Design review of a minibinder against a DUF5666 domain-containing protein

The binder covers a surface made of a helical stretch, the extended loop that follows it, and nearby strand and loop segments that include the end of the chain. This surface mixes aliphatic side chains with arginines and accessible backbone groups. It belongs to a DUF5666 domain-containing protein from Sphingomonadales, and the sequence used may represent one domain of that protein.

Target sequence: MASEVLNGKTIGVRTAWLIPACLGLFGSSAALAQDREKELTAPPAIYTDLVACKSIADSGQRLACYDEKVAALETAQTSNEVVIADRKQVREARKGLFGLTLPRIRLFSGEGDEGDQITQITGTITKARTIRSGKWLITLEDGAVWQQTDVPRSTMRRPKAGDSIAIKRAALGSYLASVNDGRGFKVKRVVQ

The minibinder has 64 residues and meets the target with two helices.

Starting sequence: DHGGERERRERRERLLNEMSEFLMEQLIIALIQLKQAGLLTSRTINAIYRAAMGAANAYAEALQ

All structures and effects on binding described here come from a prediction model, not from laboratory measurement. Each design makes one substitution in the working design, meaning the best so far, and is compared with it. Substitutions always refer to binder positions.

N17L, in the first helix, is computed to be unfavorable, so the starting sequence remains the working design. Binder Asn17 hydrogen bonds to the backbone of target Ile105, whereas leucine has no polar side-chain group and rests against target Leu107. Neighboring contacts disappear too: binder Glu13 with target Ile105, the hydrogen bond from binder Ser20 to the target Pro103 backbone, and the salt bridge from binder Glu21 to target Arg104. A hydrophobic side chain may unsettle this largely polar pairing with the loop.

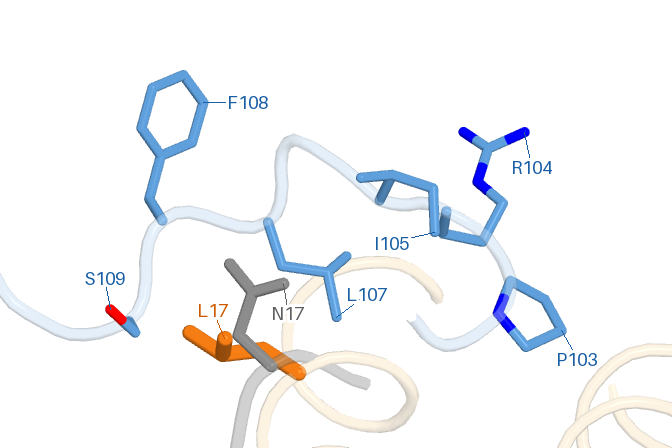
N17L is shown with the old side chain in gray, the new one in orange, and target residues including Arg104, Ile105 and Leu107 in blue. These views use one predicted model apiece and draw its polar contacts as dashes; the text follows the consensus of the predictions, so the two can differ.

With M24L, the modelled interaction gets weaker, and methionine stays. Binder Met24 lies against target Leu97 and Leu102, which the shorter, branched leucine only grazes. The binder shifts, and its Glu13, Leu16 and Asn17 lose contacts with target Ile105. Since both side chains are hydrophobic, shape is the likelier cause.

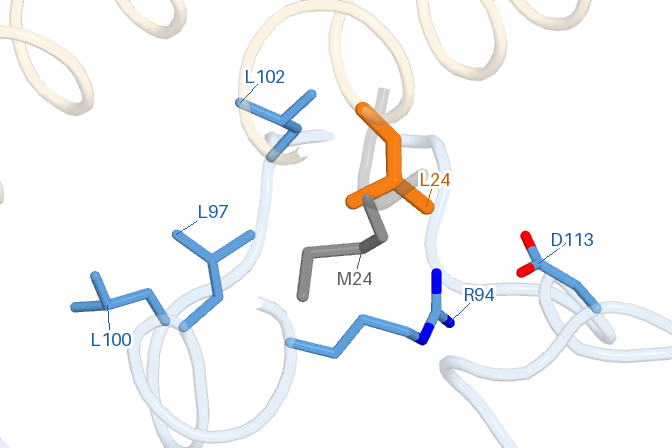
M24L is shown with target Arg94, Leu97, Leu100 and Leu102.

I32K is computed to be strongly unfavorable and is dropped. Binder Ile32 sits on a nonpolar patch formed by target Ala85, Val90 and Ala93. The lysine variant cannot be placed reliably on the target, so its contacts are unknown, but the cost of burying a charge on that patch is a plausible explanation.

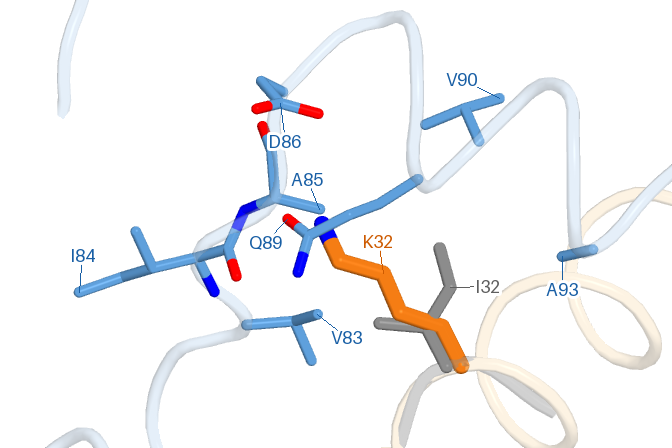
I32K is overlaid on the earlier design's pose, beside target Ala85, Val90 and Ala93.

I28W makes the modelled interaction much weaker, so isoleucine is retained. Binder Ile28 contacts Arg94 and Leu97 on the target helix. Tryptophan keeps these and reaches target Ala93, but the binder moves, gaining contacts with target Asn80, Val83 and Pro103 while losing the hydrogen bond to target Ile105, some packing on that residue, and the salt bridge to target Arg104. The bulky ring appears to fit only at the expense of the hold on the loop.

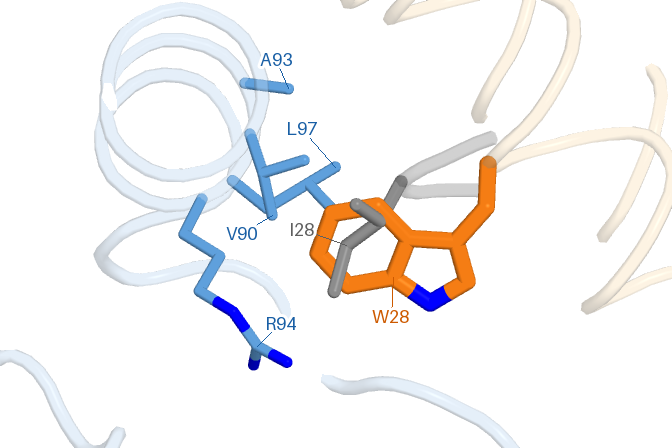
I28W is shown with target Val90, Ala93, Arg94 and Leu97.

S42Q, in the second helix, is computed to be favorable and enters the working design. Binder Ser42 simply lies against target Gly143. Glutamine covers target Gly143 and Ala144 and hydrogen bonds to target Arg189 and the backbone of target Asp142. Its longer reach and terminal amide probably account for the gain, which comes even though binder Met24 loses contact with target Leu97.

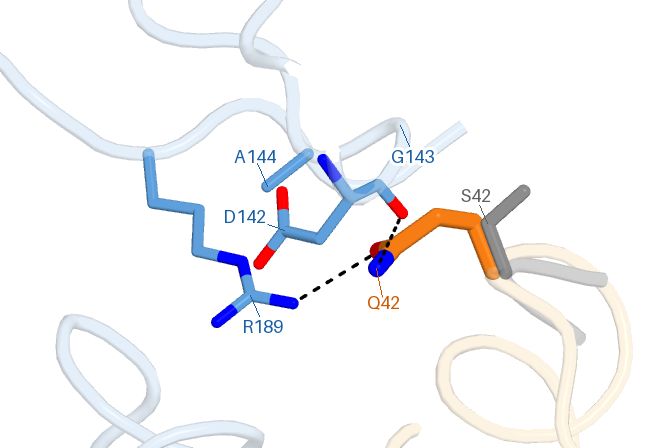
S42Q is shown with target Asp142, Gly143, Ala144 and Arg189.

Q33H weakens the modelled interaction and is not kept. Binder Gln33 touches target Val83, and histidine preserves that contact while adding target Asn80. The contacts do not explain the decline.

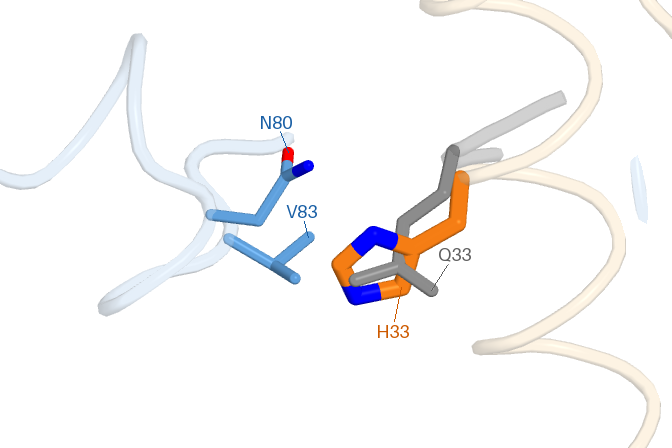
Q33H is shown with target Asn80 and Val83.

For I32H, the computed effect is strongly unfavorable, and isoleucine again stays. As with lysine, the prediction finds no dependable arrangement of the complex. Histidine is polar but usually neutral, which suggests that the patch at target Ala85, Val90 and Ala93 needs an aliphatic partner of suitable shape, and that avoiding charge is not enough.

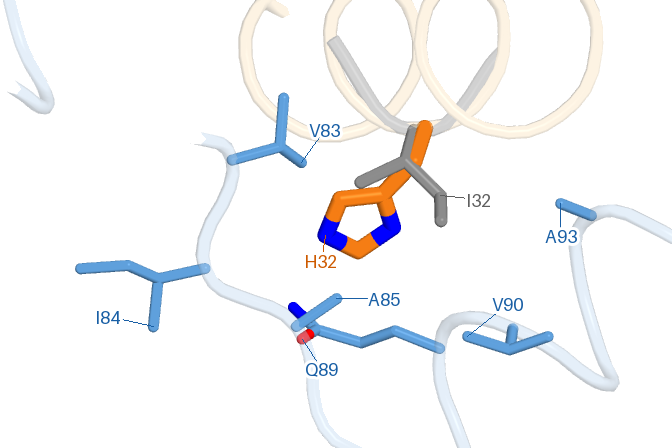
I32H is overlaid on the earlier design's pose, beside target Ala85, Val90 and Ala93.

With A56Y, the modelled interaction gets stronger, and Tyr56 joins Gln42 in the working design. Both alanine and tyrosine contact target Pro103 from the second helix. Aromatic rings often stack well on proline, so broader coverage of the same residue may be the reason.

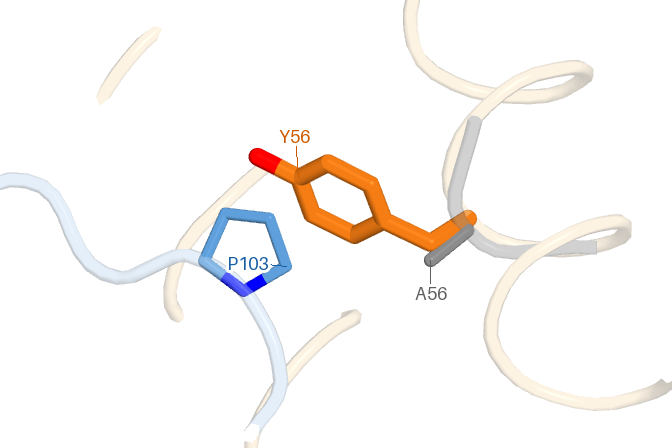
A56Y is shown with target Pro103.

N17Q is computed to be roughly neutral, leaving asparagine in place. Binder Asn17 both rests on target Ile105 and hydrogen bonds to its backbone, while glutamine merely brushes target Arg104. That hydrogen bond therefore seems dispensable here, and the penalty for leucine may owe more to the neighboring contacts lost with it.

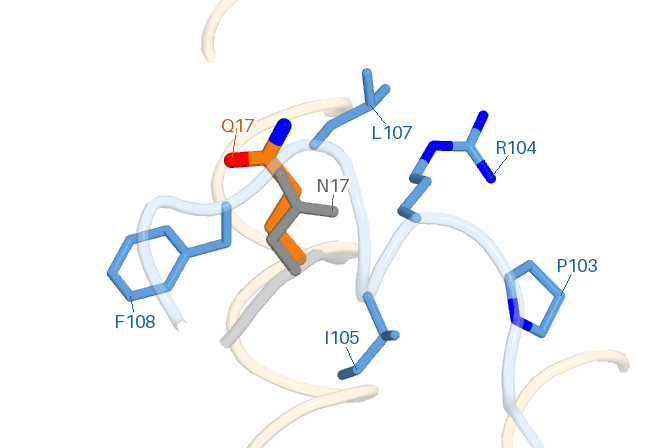
N17Q is shown with target Pro103, Arg104, Ile105 and Leu107.

I29V leaves the modelled interaction about the same and is not adopted. Binder Ile29 hardly reaches target Val83, whereas valine settles against it. Elsewhere, binder Glu13 gains packing and a salt bridge with target Arg106, but binder Arg9 also approaches that positive charge. Attraction and repulsion may offset each other.

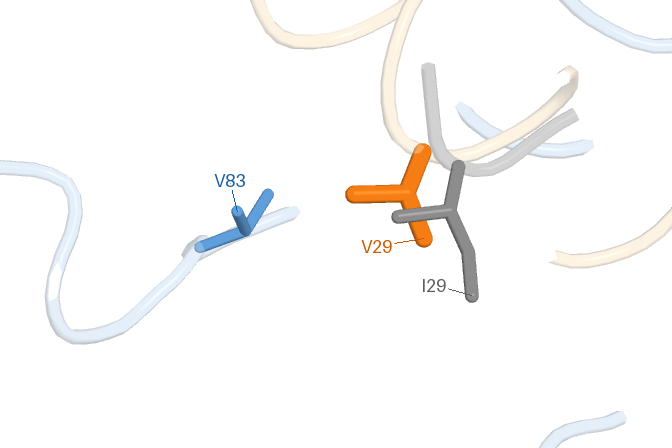
I29V is shown with target Val83.

M24Q has little computed effect, and the working design keeps methionine. Binder Met24 now rests only on target Leu102, and glutamine makes glancing contact with target Leu97, Leu100, Thr101 and Leu102. An unbranched, flexible chain may suit this spot better than leucine does, although the two substitutions are made in different working designs.

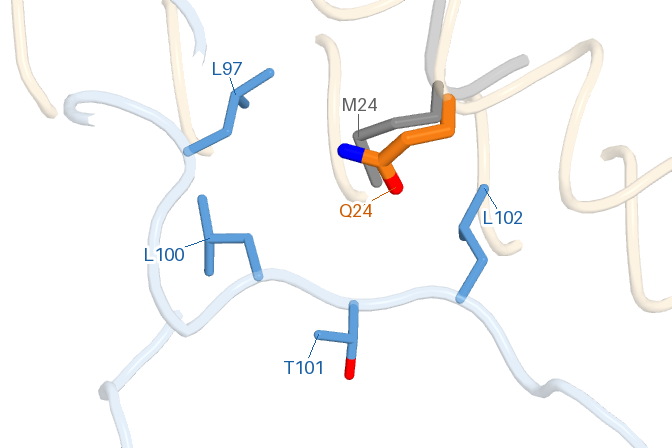
M24Q is shown with target Leu97, Leu100, Thr101 and Leu102.

L31Q is computed to be about neutral and is set aside. Binder Leu31 lies across Ala93, Gly96 and Leu97 of the target helix, and glutamine keeps all but the last. This position seems to tolerate polarity far more readily than the adjacent binder position 32.

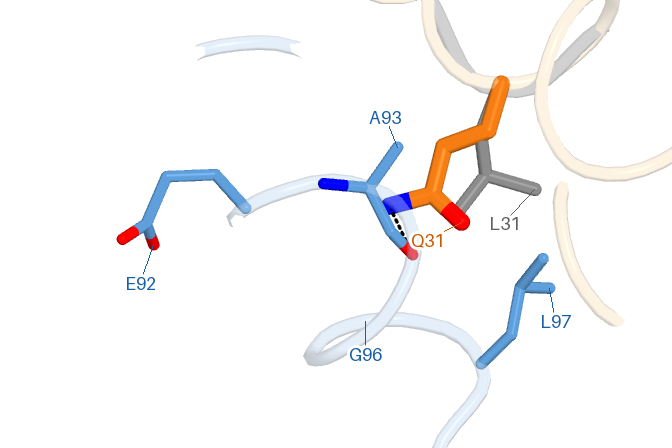
L31Q is shown with target Glu92, Ala93, Gly96 and Leu97.

L31Y strengthens the modelled interaction and is carried forward with Gln42 and Tyr56. Tyrosine meets the same target residues as leucine, namely Ala93, Gly96 and Leu97, while the binder shifts and its Leu27 leaves target Leu97. Alanine and glycine create a shallow helix face that a flat ring may cover well, though the contacts alone do not establish this.

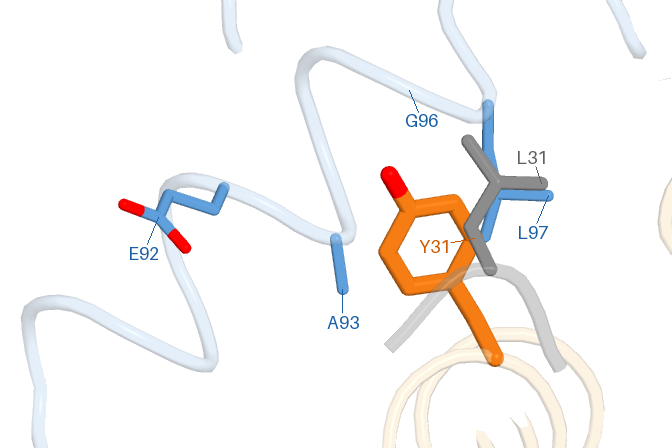
L31Y is shown with target Glu92, Ala93, Gly96 and Leu97.

With L34F, the modelled interaction is essentially unchanged, so leucine stays. The binder's placement shifts, but neither side chain has a consistent partner on the target, which fits the neutral result.

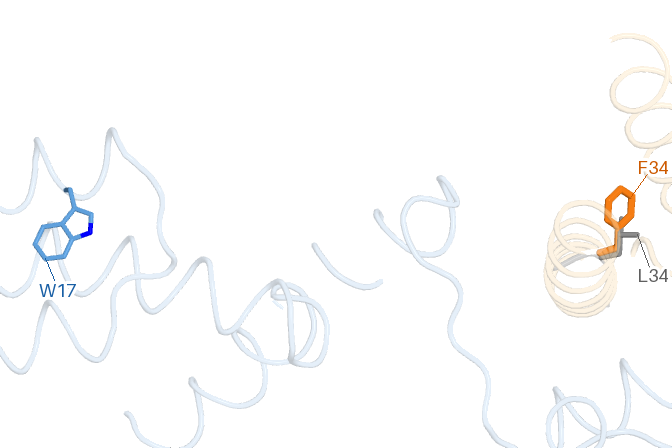
L34F is shown with target Trp17.

E18W is computed to make little difference and is left out. Binder Glu18 only skims target Ser29, and tryptophan forms no lasting contact. An added ring apparently offers little without a surface to lie on.

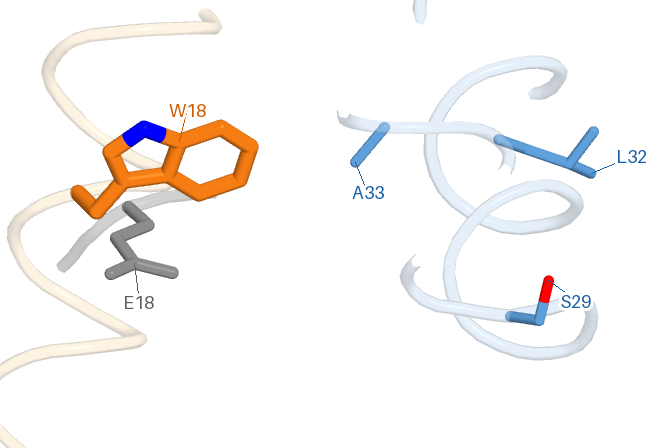
E18W is shown with target Ser29, Leu32 and Ala33.

F22I leaves the modelled interaction at a similar strength, and phenylalanine is retained. Binder Phe22 sits against target Phe26 and Leu32, while isoleucine does not steadily engage the target. This hydrophobic contact therefore seems to contribute little.

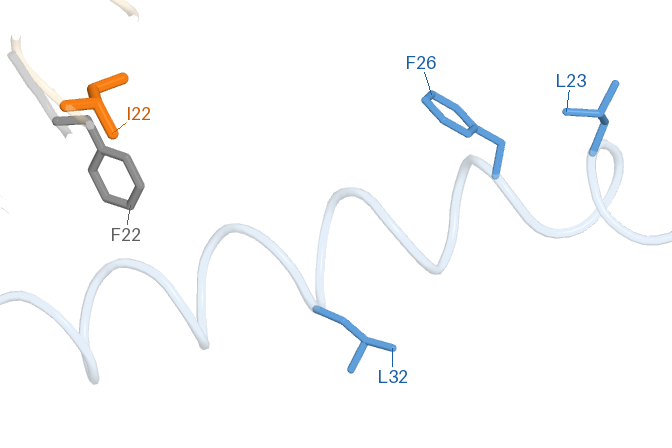
F22I is shown with target Leu23, Phe26 and Leu32.

Q26G is computed to be close to neutral and is not taken up. Neither binder Gln26 nor the glycine holds a contact with the target. Glycine generally destabilizes helices, but no such cost is evident in this comparison.

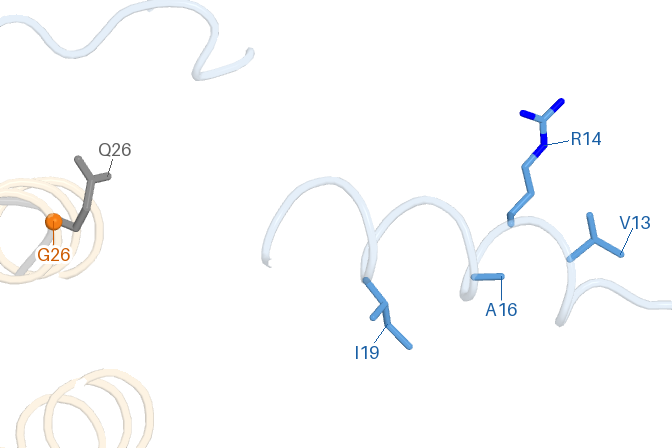
Q26G is shown with target Val13, Arg14, Ala16 and Ile19.

With I28V, the modelled interaction stays about level, and isoleucine remains. Binder Ile28 leans on target Arg94, whereas valine only lightly touches target Val90, Ala93, Arg94 and Leu97. Together with the tryptophan result, this suggests a position that accepts a little less volume more easily than much more.

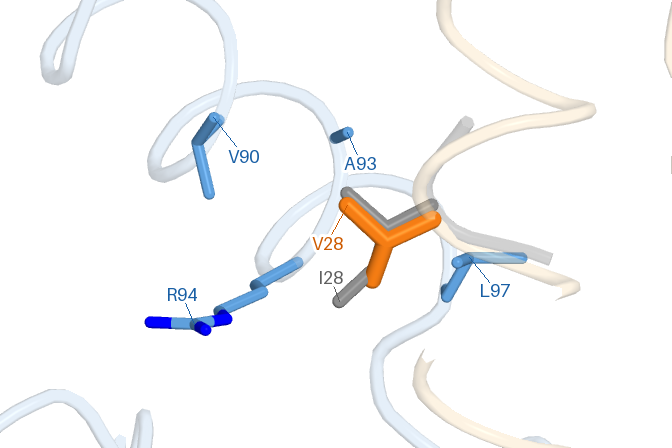
I28V is shown with target Val90, Ala93, Arg94 and Leu97.

The best design overall combines L31Y, S42Q and A56Y. Its modelled interaction is much stronger than that of the starting design, and its interface is predicted with confidence.

Final sequence: DHGGERERRERRERLLNEMSEFLMEQLIIAYIQLKQAGLLTQRTINAIYRAAMGAYNAYAEALQ

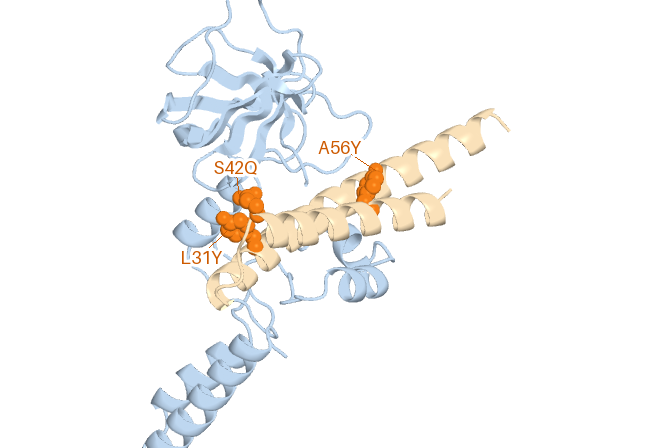
The whole final complex is shown with the target in pale blue, the binder in pale orange, and the side chains from L31Y, S42Q and A56Y as orange spheres.

Along the target helix, the predictions favor an aliphatic side chain, here isoleucine, at binder position 32 against target Ala85, Val90 and Ala93. They also favor tyrosine at binder position 31 over target Gly96, and a modestly sized isoleucine or valine at binder position 28. On the binder's second helix, they favor glutamine at 42, long enough to hydrogen bond with target Asp142 and Arg189, and tyrosine at 56 against target Pro103.

Along the target loop, an amide side chain suits binder position 17, and methionine or glutamine suits position 24. Binder Ser20, Glu21, Tyr49 and Met53 also engage this loop in the model, but their importance is untested. The predictions argue most strongly against lysine or histidine at binder position 32 and tryptophan at 28, and also against leucine at 17 or 24 and histidine at 33. The substitutions tried at binder positions 18, 22, 26, 29 and 34 make little computed difference.